How does an antibody grip a mostly helical surface rich in carboxylates and glutamine amides, with only scattered hydrophobic side chains? Polar groups that give up water need new partners, and the nonpolar patches need side chains of matching shape. This is the problem posed by a site on a Rap1a immunity protein domain-containing protein from Hyphobacterium.

The target sequence, which may be one domain of the protein, is: MLTVLAAALSLTAQTAEFTHDPDLLSQYMVQACQVQQVGRNGATEAENLPFCTCLDGELASNASDELYRIFALGSQGAIGEDAQIDAAMAQAESQRIFLEMPAEEQAGVQPVLQSAVLACRDEAPVTTSAQ

The starting antibody Fv is: VH: DVQLQESGPSLVKPSQTLSLTCSVTGDSITSDYWSWIRKFPGNRLEYMGFVGNRAYIIYNPSLKSRISITRDTSKNQYYLDLNSVTTEDTATYYCANYVGSYWGQGTLVTVSA VL: DIVLTQSPATLSVTPGNSVSLSCRASQSVKSRLHWYQQKSHESPRLLIKYASELESGIPSRFSGSGSGTDFTLSINSVETEDFGMYFCQQSLKKPRTFGGGTKLEIK

In silico complex, binder last:
Amino acid sequence: MLTVLAAALSLTAQTAEFTHDPDLLSQYMVQACQVQQVGRNGATEAENLPFCTCLDGELASNASDELYRIFALGSQGAIGEDAQIDAAMAQAESQRIFLEMPAEEQAGVQPVLQSAVLACRDEAPVTTSAQ
Amino acid sequence: DVQLQESGPSLVKPSQTLSLTCSVTGDSITSDYWSWIRKFPGNRLEYMGFVGNRAYIIYNPSLKSRISITRDTSKNQYYLDLNSVTTEDTATYYCANYVGSYWGQGTLVTVSA
Amino acid sequence: DIVLTQSPATLSVTPGNSVSLSCRASQSVKSRLHWYQQKSHESPRLLIKYASELESGIPSRFSGSGSGTDFTLSINSVETEDFGMYFCQQSLKKPRTFGGGTKLEIK
């Protein structure tokens, strides 16, 4: 394995450039949700906006600021080429924050997400086969 | 330094489309999300919506699909179209970046027969 | 939509005195509440972000406090250039919404 690759994987040059601003993080959350939902339900990005806006609002309300940042940066990482920021670095930062959390807090991440999705299910677009 | 400038007609007839342009200088329009906000007579402010990269757009539901916000990256401009206006749409219209740190000077649009 | 209610609607003050302006949200906005000033014939100007963070270039006589549903903008020793409209704005849920404003006027 090349020494250059090992140095690049250190990621020391990739830290600390991402925003902490909750309003910019909200942009990241909603946009990424719209992109991801197209692949999940076949509706357009625009048709997914009510669900994604609801989901962002629920996470913003119920997650700590740090956990919200994990979700926002991670969501940008998950959409790759569609991301507004460097997706690989955003994923790495999100993972770094998550791995630094105590195990009890790590276990709480999924329930917060599941609760938000459930709260917003009635905002999801109607499937084309039913309408 | 980032500067925003609204332009467009100051008088629009009822039932027509109100169309405004925001010209952005000092930054690329692809570096931020861009908003339209309006101020009614009586000093009430309304956040109308914004446009982001890849044309991701959020509108205020109160505008009931009458609103369209678009952009042209080659001109470094973004636009507001508000359809089927009434006298209740008379307001000063502002463009601003998403977080609200930069604003245009505002343009008064009067809707009158 | 989250409704923001500002009070009082109008506040008369002699320059040199201190004032507090109230903003109440219809549901919790946590700390995602921002304050804008708008003087006559000017665009809105961001003063305070996230309830208490002073925006760069804003005089230190401005300060913000509160969280959840109740927020306060304080102006210590009001100066003549401070007269105008003050708006709160929430950014927790879409659409972003503004309060109805407080007019700060002389005397």

Binder residues are marked HC (heavy chain) or LC (light chain), and unmarked residues belong to the target. Numbering runs sequentially along each chain rather than following an antibody scheme. Every structure and every change in binding here is a prediction, not a measurement. Each candidate is built on, and compared with, the best design so far, called the baseline.

Problem: The starting design has no reliable placement on the target. What happens with LC Y50L, in CDR-L2?

Solution: The substitution is predicted to be beneficial. The antibody now settles into a defined position, with LC Leu50 against Pro22. A compact aliphatic side chain plausibly suits the nonpolar proline ring, although there is no trustworthy tyrosine geometry to compare it with. This candidate becomes the baseline.

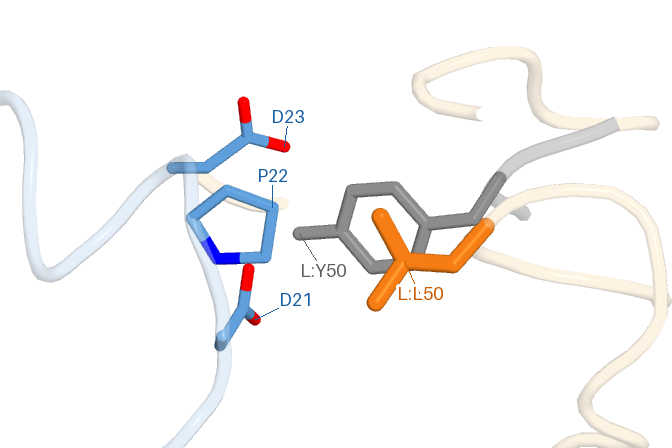
LC Y50L is shown near Asp21, Pro22 and Asp23, with the old side chain gray, the new one orange and the target's residues blue. Here and below, any dashes link polar atoms that lie close in one sampled model; the text counts only contacts that most of the models share.

Problem: How does the design respond to HC Y98P, in CDR-H3?

Solution: Predicted affinity rises. HC Tyr98 lies against Asp23 and Gln27, whereas the proline only grazes Asp23. Elsewhere, the HC Ala55 backbone gains a hydrogen bond to Gln34, while HC Tyr33 loses its bond to Gln84, HC Arg54 its packing with Asp82, and HC Val99 its packing with Leu24. These contacts alone do not explain the gain; proline may stiffen the loop or let the heavy chain sit differently. The substitution is kept.

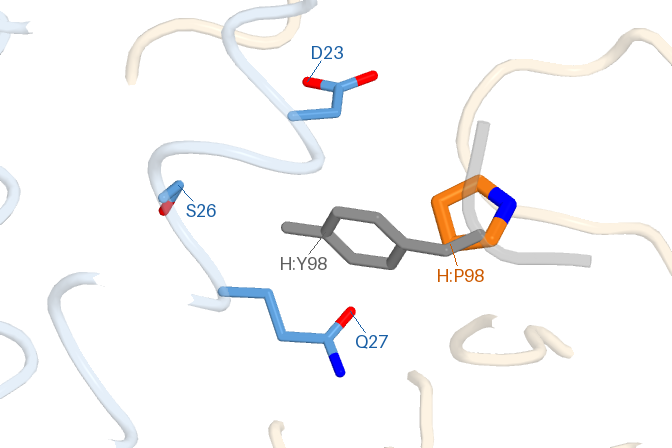
HC Y98P is shown with Asp23, Ser26 and Gln27.

Problem: What does HC Y56R do in CDR-H2?

Solution: It is predicted to be strongly deleterious. HC Tyr56 rests on Gln27, Val30 and Leu49, and with arginine the complex has no dependable arrangement. The target is acidic overall, but this patch is uncharged and partly hydrophobic, so a broad ring probably serves it better than a flexible cation. The baseline stands.

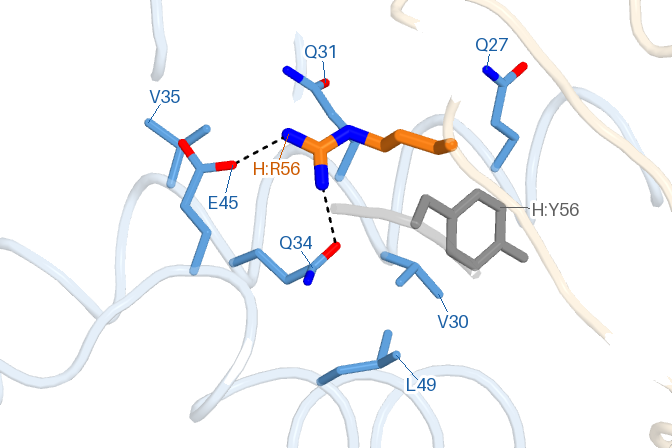
HC Y56R is shown among target residues including Gln27, Val30 and Leu49.

Problem: What follows from HC Y56K/I57S/V99N, spanning CDR-H2 and CDR-H3?

Solution: Predicted affinity falls sharply, and the binding mode becomes uncertain. In the baseline, HC Ile57 only brushes Leu49, and HC Val99 is at the fringe of Asp21 and Asp23. Removing the HC Tyr56 ring from its patch is the likeliest cause, given the arginine result, but the effects cannot be separated. None of these substitutions is kept.

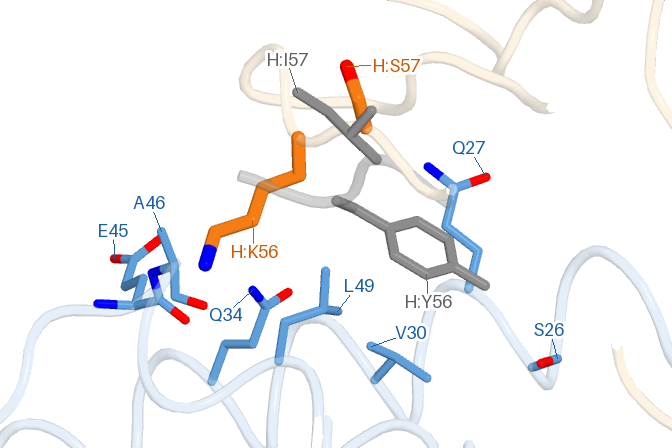
HC Y56K/I57S is laid onto the earlier design's pose, near Gln27, Val30 and Leu49.

Problem: How does HC Y33F, in CDR-H1, fare together with LC R32I/L50I, in CDR-L1 and CDR-L2?

Solution: The combination is expected to hurt badly. HC Tyr33 hydrogen-bonds to the Asp23 backbone and leans on Gln27, while LC Arg32 and LC Leu50 both contact Pro22. The candidate removes a hydroxyl and a charge, reshapes the surface facing Pro22, and no longer docks convincingly. Any of these changes could be responsible, and the baseline is retained.

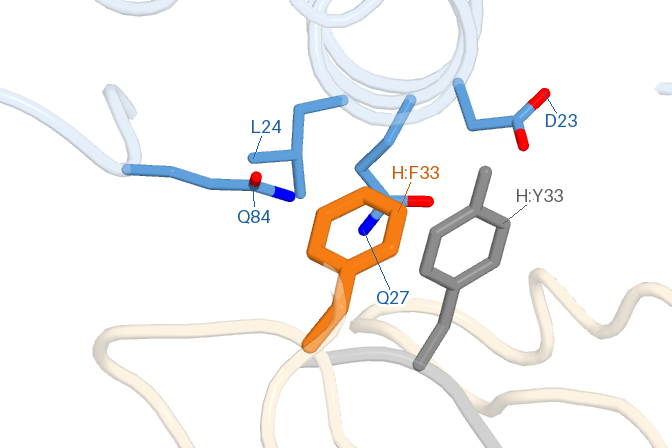
HC Y33F is shown with Asp23, Leu24, Gln27 and Gln84.

Problem: What is the effect of LC K30I, in CDR-L1?

Solution: Predicted affinity is much lower, with no reliable complex. LC Lys30 reaches along Ser61, hydrogen-bonds to the backbones of Ala60 and Ala63, and forms a salt bridge with Asp65. Backbone carbonyls beside a carboxylate make a natural nest for an ammonium group. Isoleucine can neither donate those bonds nor answer the charge, which likely explains the loss. The lysine stays.

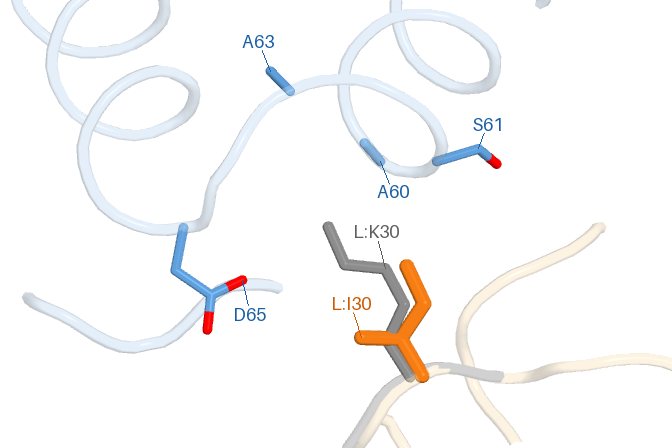
LC K30I is laid onto the earlier design's pose, beside Ala60, Ser61, Ala63 and Asp65.

Problem: Where does HC I57E/P98K/V99H, in CDR-H2 and CDR-H3, take the design?

Solution: The predicted effect is strongly negative, and the antibody's placement becomes doubtful. The original residues make only glancing contacts: HC Ile57 with Leu49, HC Pro98 with Asp23, and HC Val99 with Asp21 and Asp23. Such light contacts do not account for the result. Losing the proline may alter the loop, or the new polar groups may fit poorly. The baseline is unchanged.

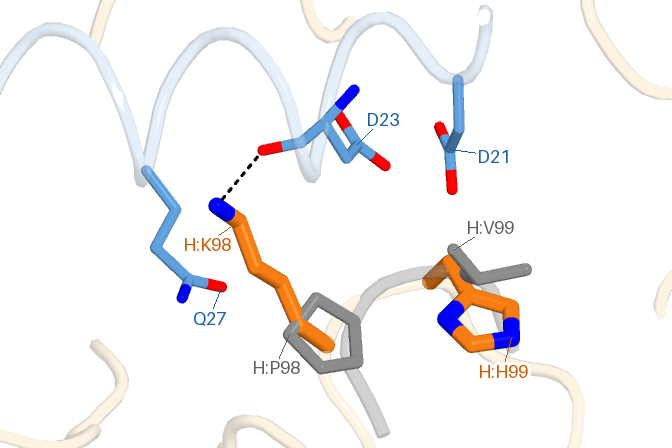
HC P98K/V99H is shown with Asp21, Asp23 and Gln27.

Problem: What comes of HC I58V, in CDR-H2?

Solution: It is predicted to be neutral. HC Ile58 packs against Leu49, while the shorter valine just reaches Thr53. That Leu49 contact apparently contributes little, at least when a similar branched side chain remains. With no clear gain, the baseline keeps isoleucine.

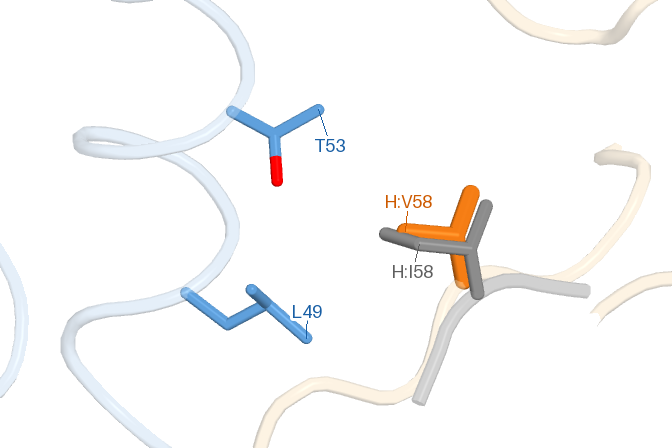
HC I58V is shown with Leu49 and Thr53.

Problem: What does LC R32I do on its own?

Solution: Predicted affinity falls steeply. LC Arg32 lies against Pro22, and isoleucine leaves the complex poorly defined. Arginine's reach may matter, as may its charge on an acidic surface, though it makes no salt bridge. This substitution alone could account for the earlier loss with HC Y33F and LC R32I/L50I, so that candidate says little about the other substitutions. The arginine remains.

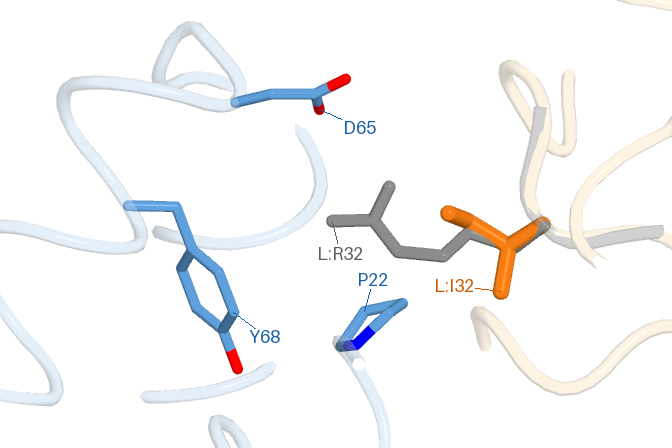
LC R32I is laid onto the earlier design's pose, near Pro22, Asp65 and Tyr68.

Problem: What happens when HC A55D, in CDR-H2, joins LC S91K/L92P, in CDR-L3?

Solution: The set is predicted to be highly deleterious, leaving no credible docking. HC Ala55 bonds to Gln34 through its backbone and sits against Glu45 and Ala46, where aspartate could be repelled. LC Ser91 hydrogen-bonds to Asp23, and lysine may be too long for that spot. LC Leu92 covers Ala60, and proline could distort its loop. No cause is isolated, and the candidate is dropped.

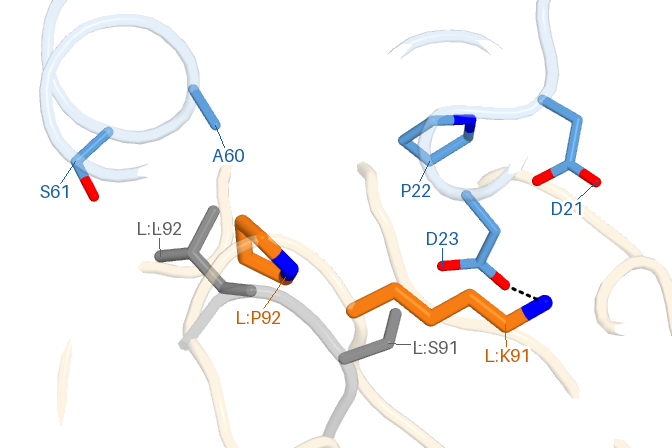
LC S91K/L92P is shown near Asp23, Ala60 and Ser61.

Problem: How does HC N53Y, in CDR-H2, compare with the baseline?

Solution: Predicted affinity is higher. HC Asn53 scarcely reaches Gln27 and Gln84. Tyrosine packs against both and against Gln31, and its backbone hydrogen-bonds to Gln27. Glutamines offer flat amides and methylene groups for a ring to lie on, so the larger side chain probably fills underused space. This is the new baseline.

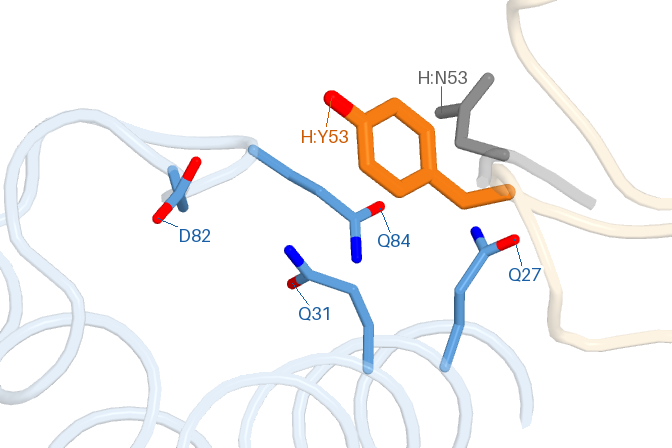
HC N53Y is shown with Gln27, Gln31, Asp82 and Gln84.

Problem: What results from HC Y33P/Y53F with LC R96K, in CDR-H1, CDR-H2 and CDR-L3?

Solution: Together they are expected to help. HC Phe53 preserves the tyrosine's contacts, suggesting that the hydroxyl is dispensable. LC Lys96 maintains the arginine's salt bridge with Asp23. HC Tyr33, by now packed against Asp23 and Gln27 and bonded to their backbones, gives way to a proline that only skims them and Leu24. The contacts do not explain the improvement, and no single substitution can claim it. All are carried forward.

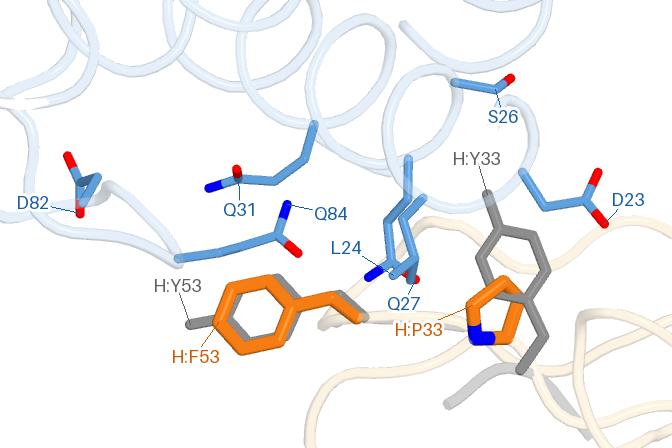
HC Y33P/Y53F is shown near Asp23, Leu24, Gln27, Gln31 and Gln84.

Problem: What does HC Y56N do to this baseline?

Solution: Predicted affinity is far lower. HC Tyr56 here hydrogen-bonds to Ser26 and covers Gln27, Val30 and Leu49; asparagine makes only faint contact with Gln27, Val30, Gln31 and Gln34. HC Phe53 loses its Gln27 bond and Gln31 packing, and HC Ala55 loses its Gln34 bond. New packing of HC Phe53 on Leu24 and LC Lys94 on Thr53 does not compensate. The tyrosine seems to seat the whole loop, and it is retained.

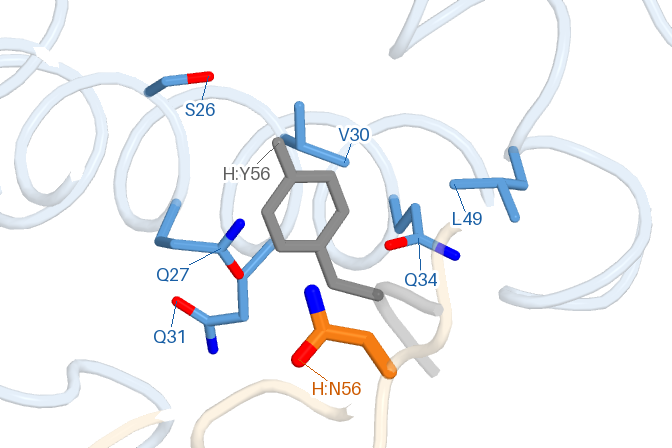
HC Y56N is shown with Ser26, Gln27, Val30, Gln31, Gln34 and Leu49.

Problem: How does the same substitution fare within HC Y56N/P98N/V99K?

Solution: The predicted effect is again strongly negative. HC Asn56 hydrogen-bonds to Gln27, HC Lys99 pairs with Asp21, and HC Asn98, like proline, hardly meets Asp23. HC Phe50 gains packing on Gln27, and HC Phe53 on Leu24 and Tyr28. Yet the tyrosine's contacts are gone, along with the same neighboring CDR-H2 contacts as before. New polar interactions apparently cannot replace the ring, so the baseline holds.

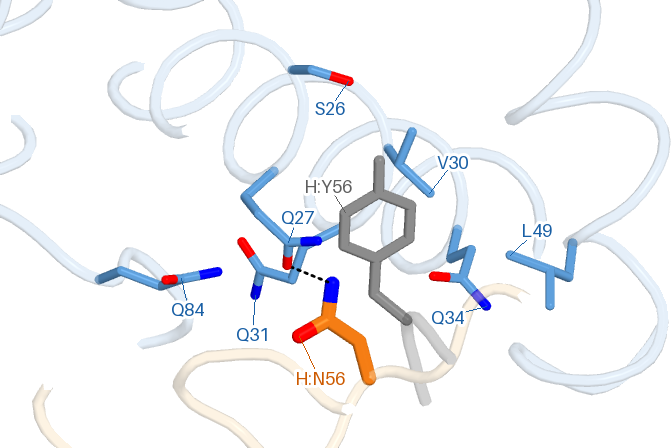
HC Y56N is shown among target residues including Gln27, Val30, Leu49 and Gln84.

Problem: What follows from HC R54M/I58S with LC K96E, in CDR-H2 and CDR-L3?

Solution: Predicted affinity falls a long way, and no trustworthy pose remains. HC Arg54 forms salt bridges with Glu45 and Asp82, which methionine cannot do. LC Lys96 pairs with Asp23, which glutamate would repel. HC Ile58 contacts Leu49, and serine offers much less nonpolar surface. The charge changes are the natural suspects, though neither is tested alone. The candidate is set aside.

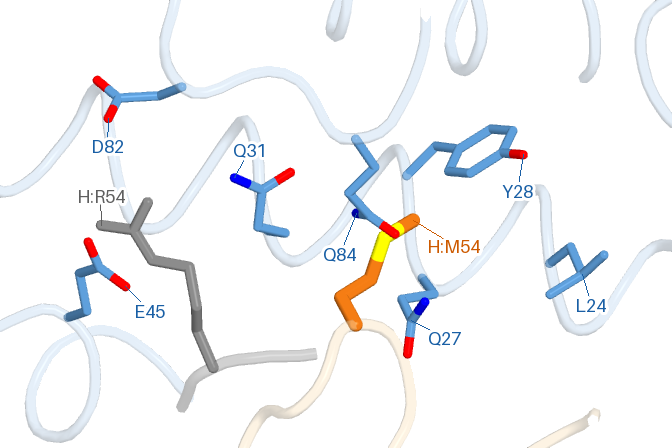
HC R54M is laid onto the earlier design's pose, near Gln31, Glu45, Asp82 and Gln84.

Problem: What is the effect of HC S31M/A55S with LC K96R, in CDR-H1, CDR-H2 and CDR-L3?

Solution: The combination is predicted to be beneficial. HC Met31 keeps the serine's backbone bond to Gln27 and adds packing and a backbone bond with Gln84. HC Ser55 keeps the Gln34 bond and Glu45 packing, gives up Ala46, and adds a hydrogen bond to Glu45, a natural partner for a hydroxyl. LC Arg96 still pairs with Asp23. The HC Val99 backbone gains a bond to Asp23, while HC Phe53 no longer packs against Gln27, nor HC Tyr56 against Leu49. The new interactions plausibly outweigh the losses, but the credit cannot be divided. All the substitutions are kept.

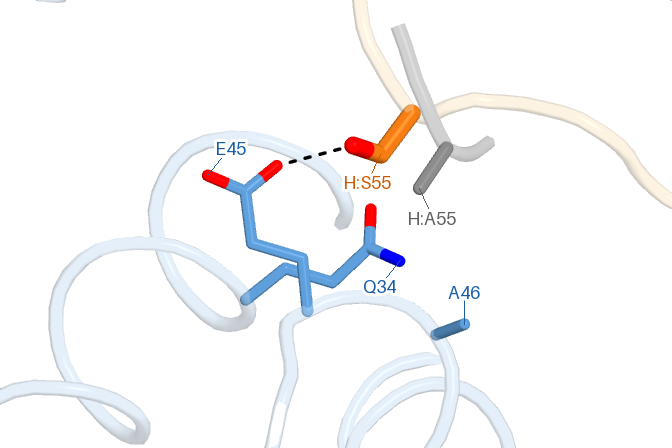
HC A55S is shown with Gln34, Glu45 and Ala46.

This candidate is the best overall, with a confidently modelled interface and far higher predicted affinity than the start. It carries HC S31M/Y33P/N53F/A55S/Y98P and LC Y50L.

Its sequence is: VH: DVQLQESGPSLVKPSQTLSLTCSVTGDSITMDPWSWIRKFPGNRLEYMGFVGFRSYIIYNPSLKSRISITRDTSKNQYYLDLNSVTTEDTATYYCANPVGSYWGQGTLVTVSA VL: DIVLTQSPATLSVTPGNSVSLSCRASQSVKSRLHWYQQKSHESPRLLIKLASELESGIPSRFSGSGSGTDFTLSINSVETEDFGMYFCQQSLKKPRTFGGGTKLEIK

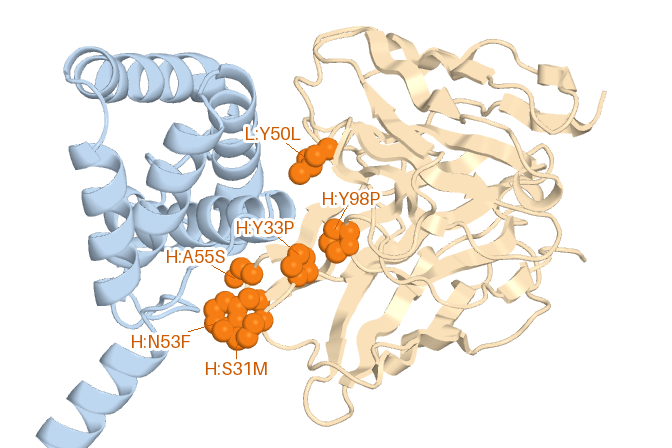
The whole final complex is shown with the target pale blue, the binder pale orange and the side chains that differ from the start as orange spheres.

What, then, does this target want? The predictions favor aromatic rings along its glutamine-rich helix: tyrosine at HC 56 over Ser26, Gln27 and Val30, and phenylalanine or tyrosine at HC 53 against Gln31 and Gln84. They favor leucine at LC 50 and arginine at LC 32 around Pro22, proline at HC 98, and lysine at LC 30 beside Asp65 and the nearby backbone.

With less direct evidence, they favor cations facing the other carboxylates: HC Arg54 at Glu45 and Asp82, arginine or lysine at LC 96 at Asp23, LC Lys93 at Glu58, and LC Lys94 at Asp56. HC Met31, HC Pro33 and HC Ser55 are supported only in combinations, and HC 58 accepts isoleucine or valine.

The predictions argue against charged or small polar residues at HC 56, against isoleucine at LC 30 or LC 32, and, more tentatively, against acidic residues facing Asp23 or Glu45. Positive charge appears useful where it has a suitable partner, but it does not stand in for a well-placed ring.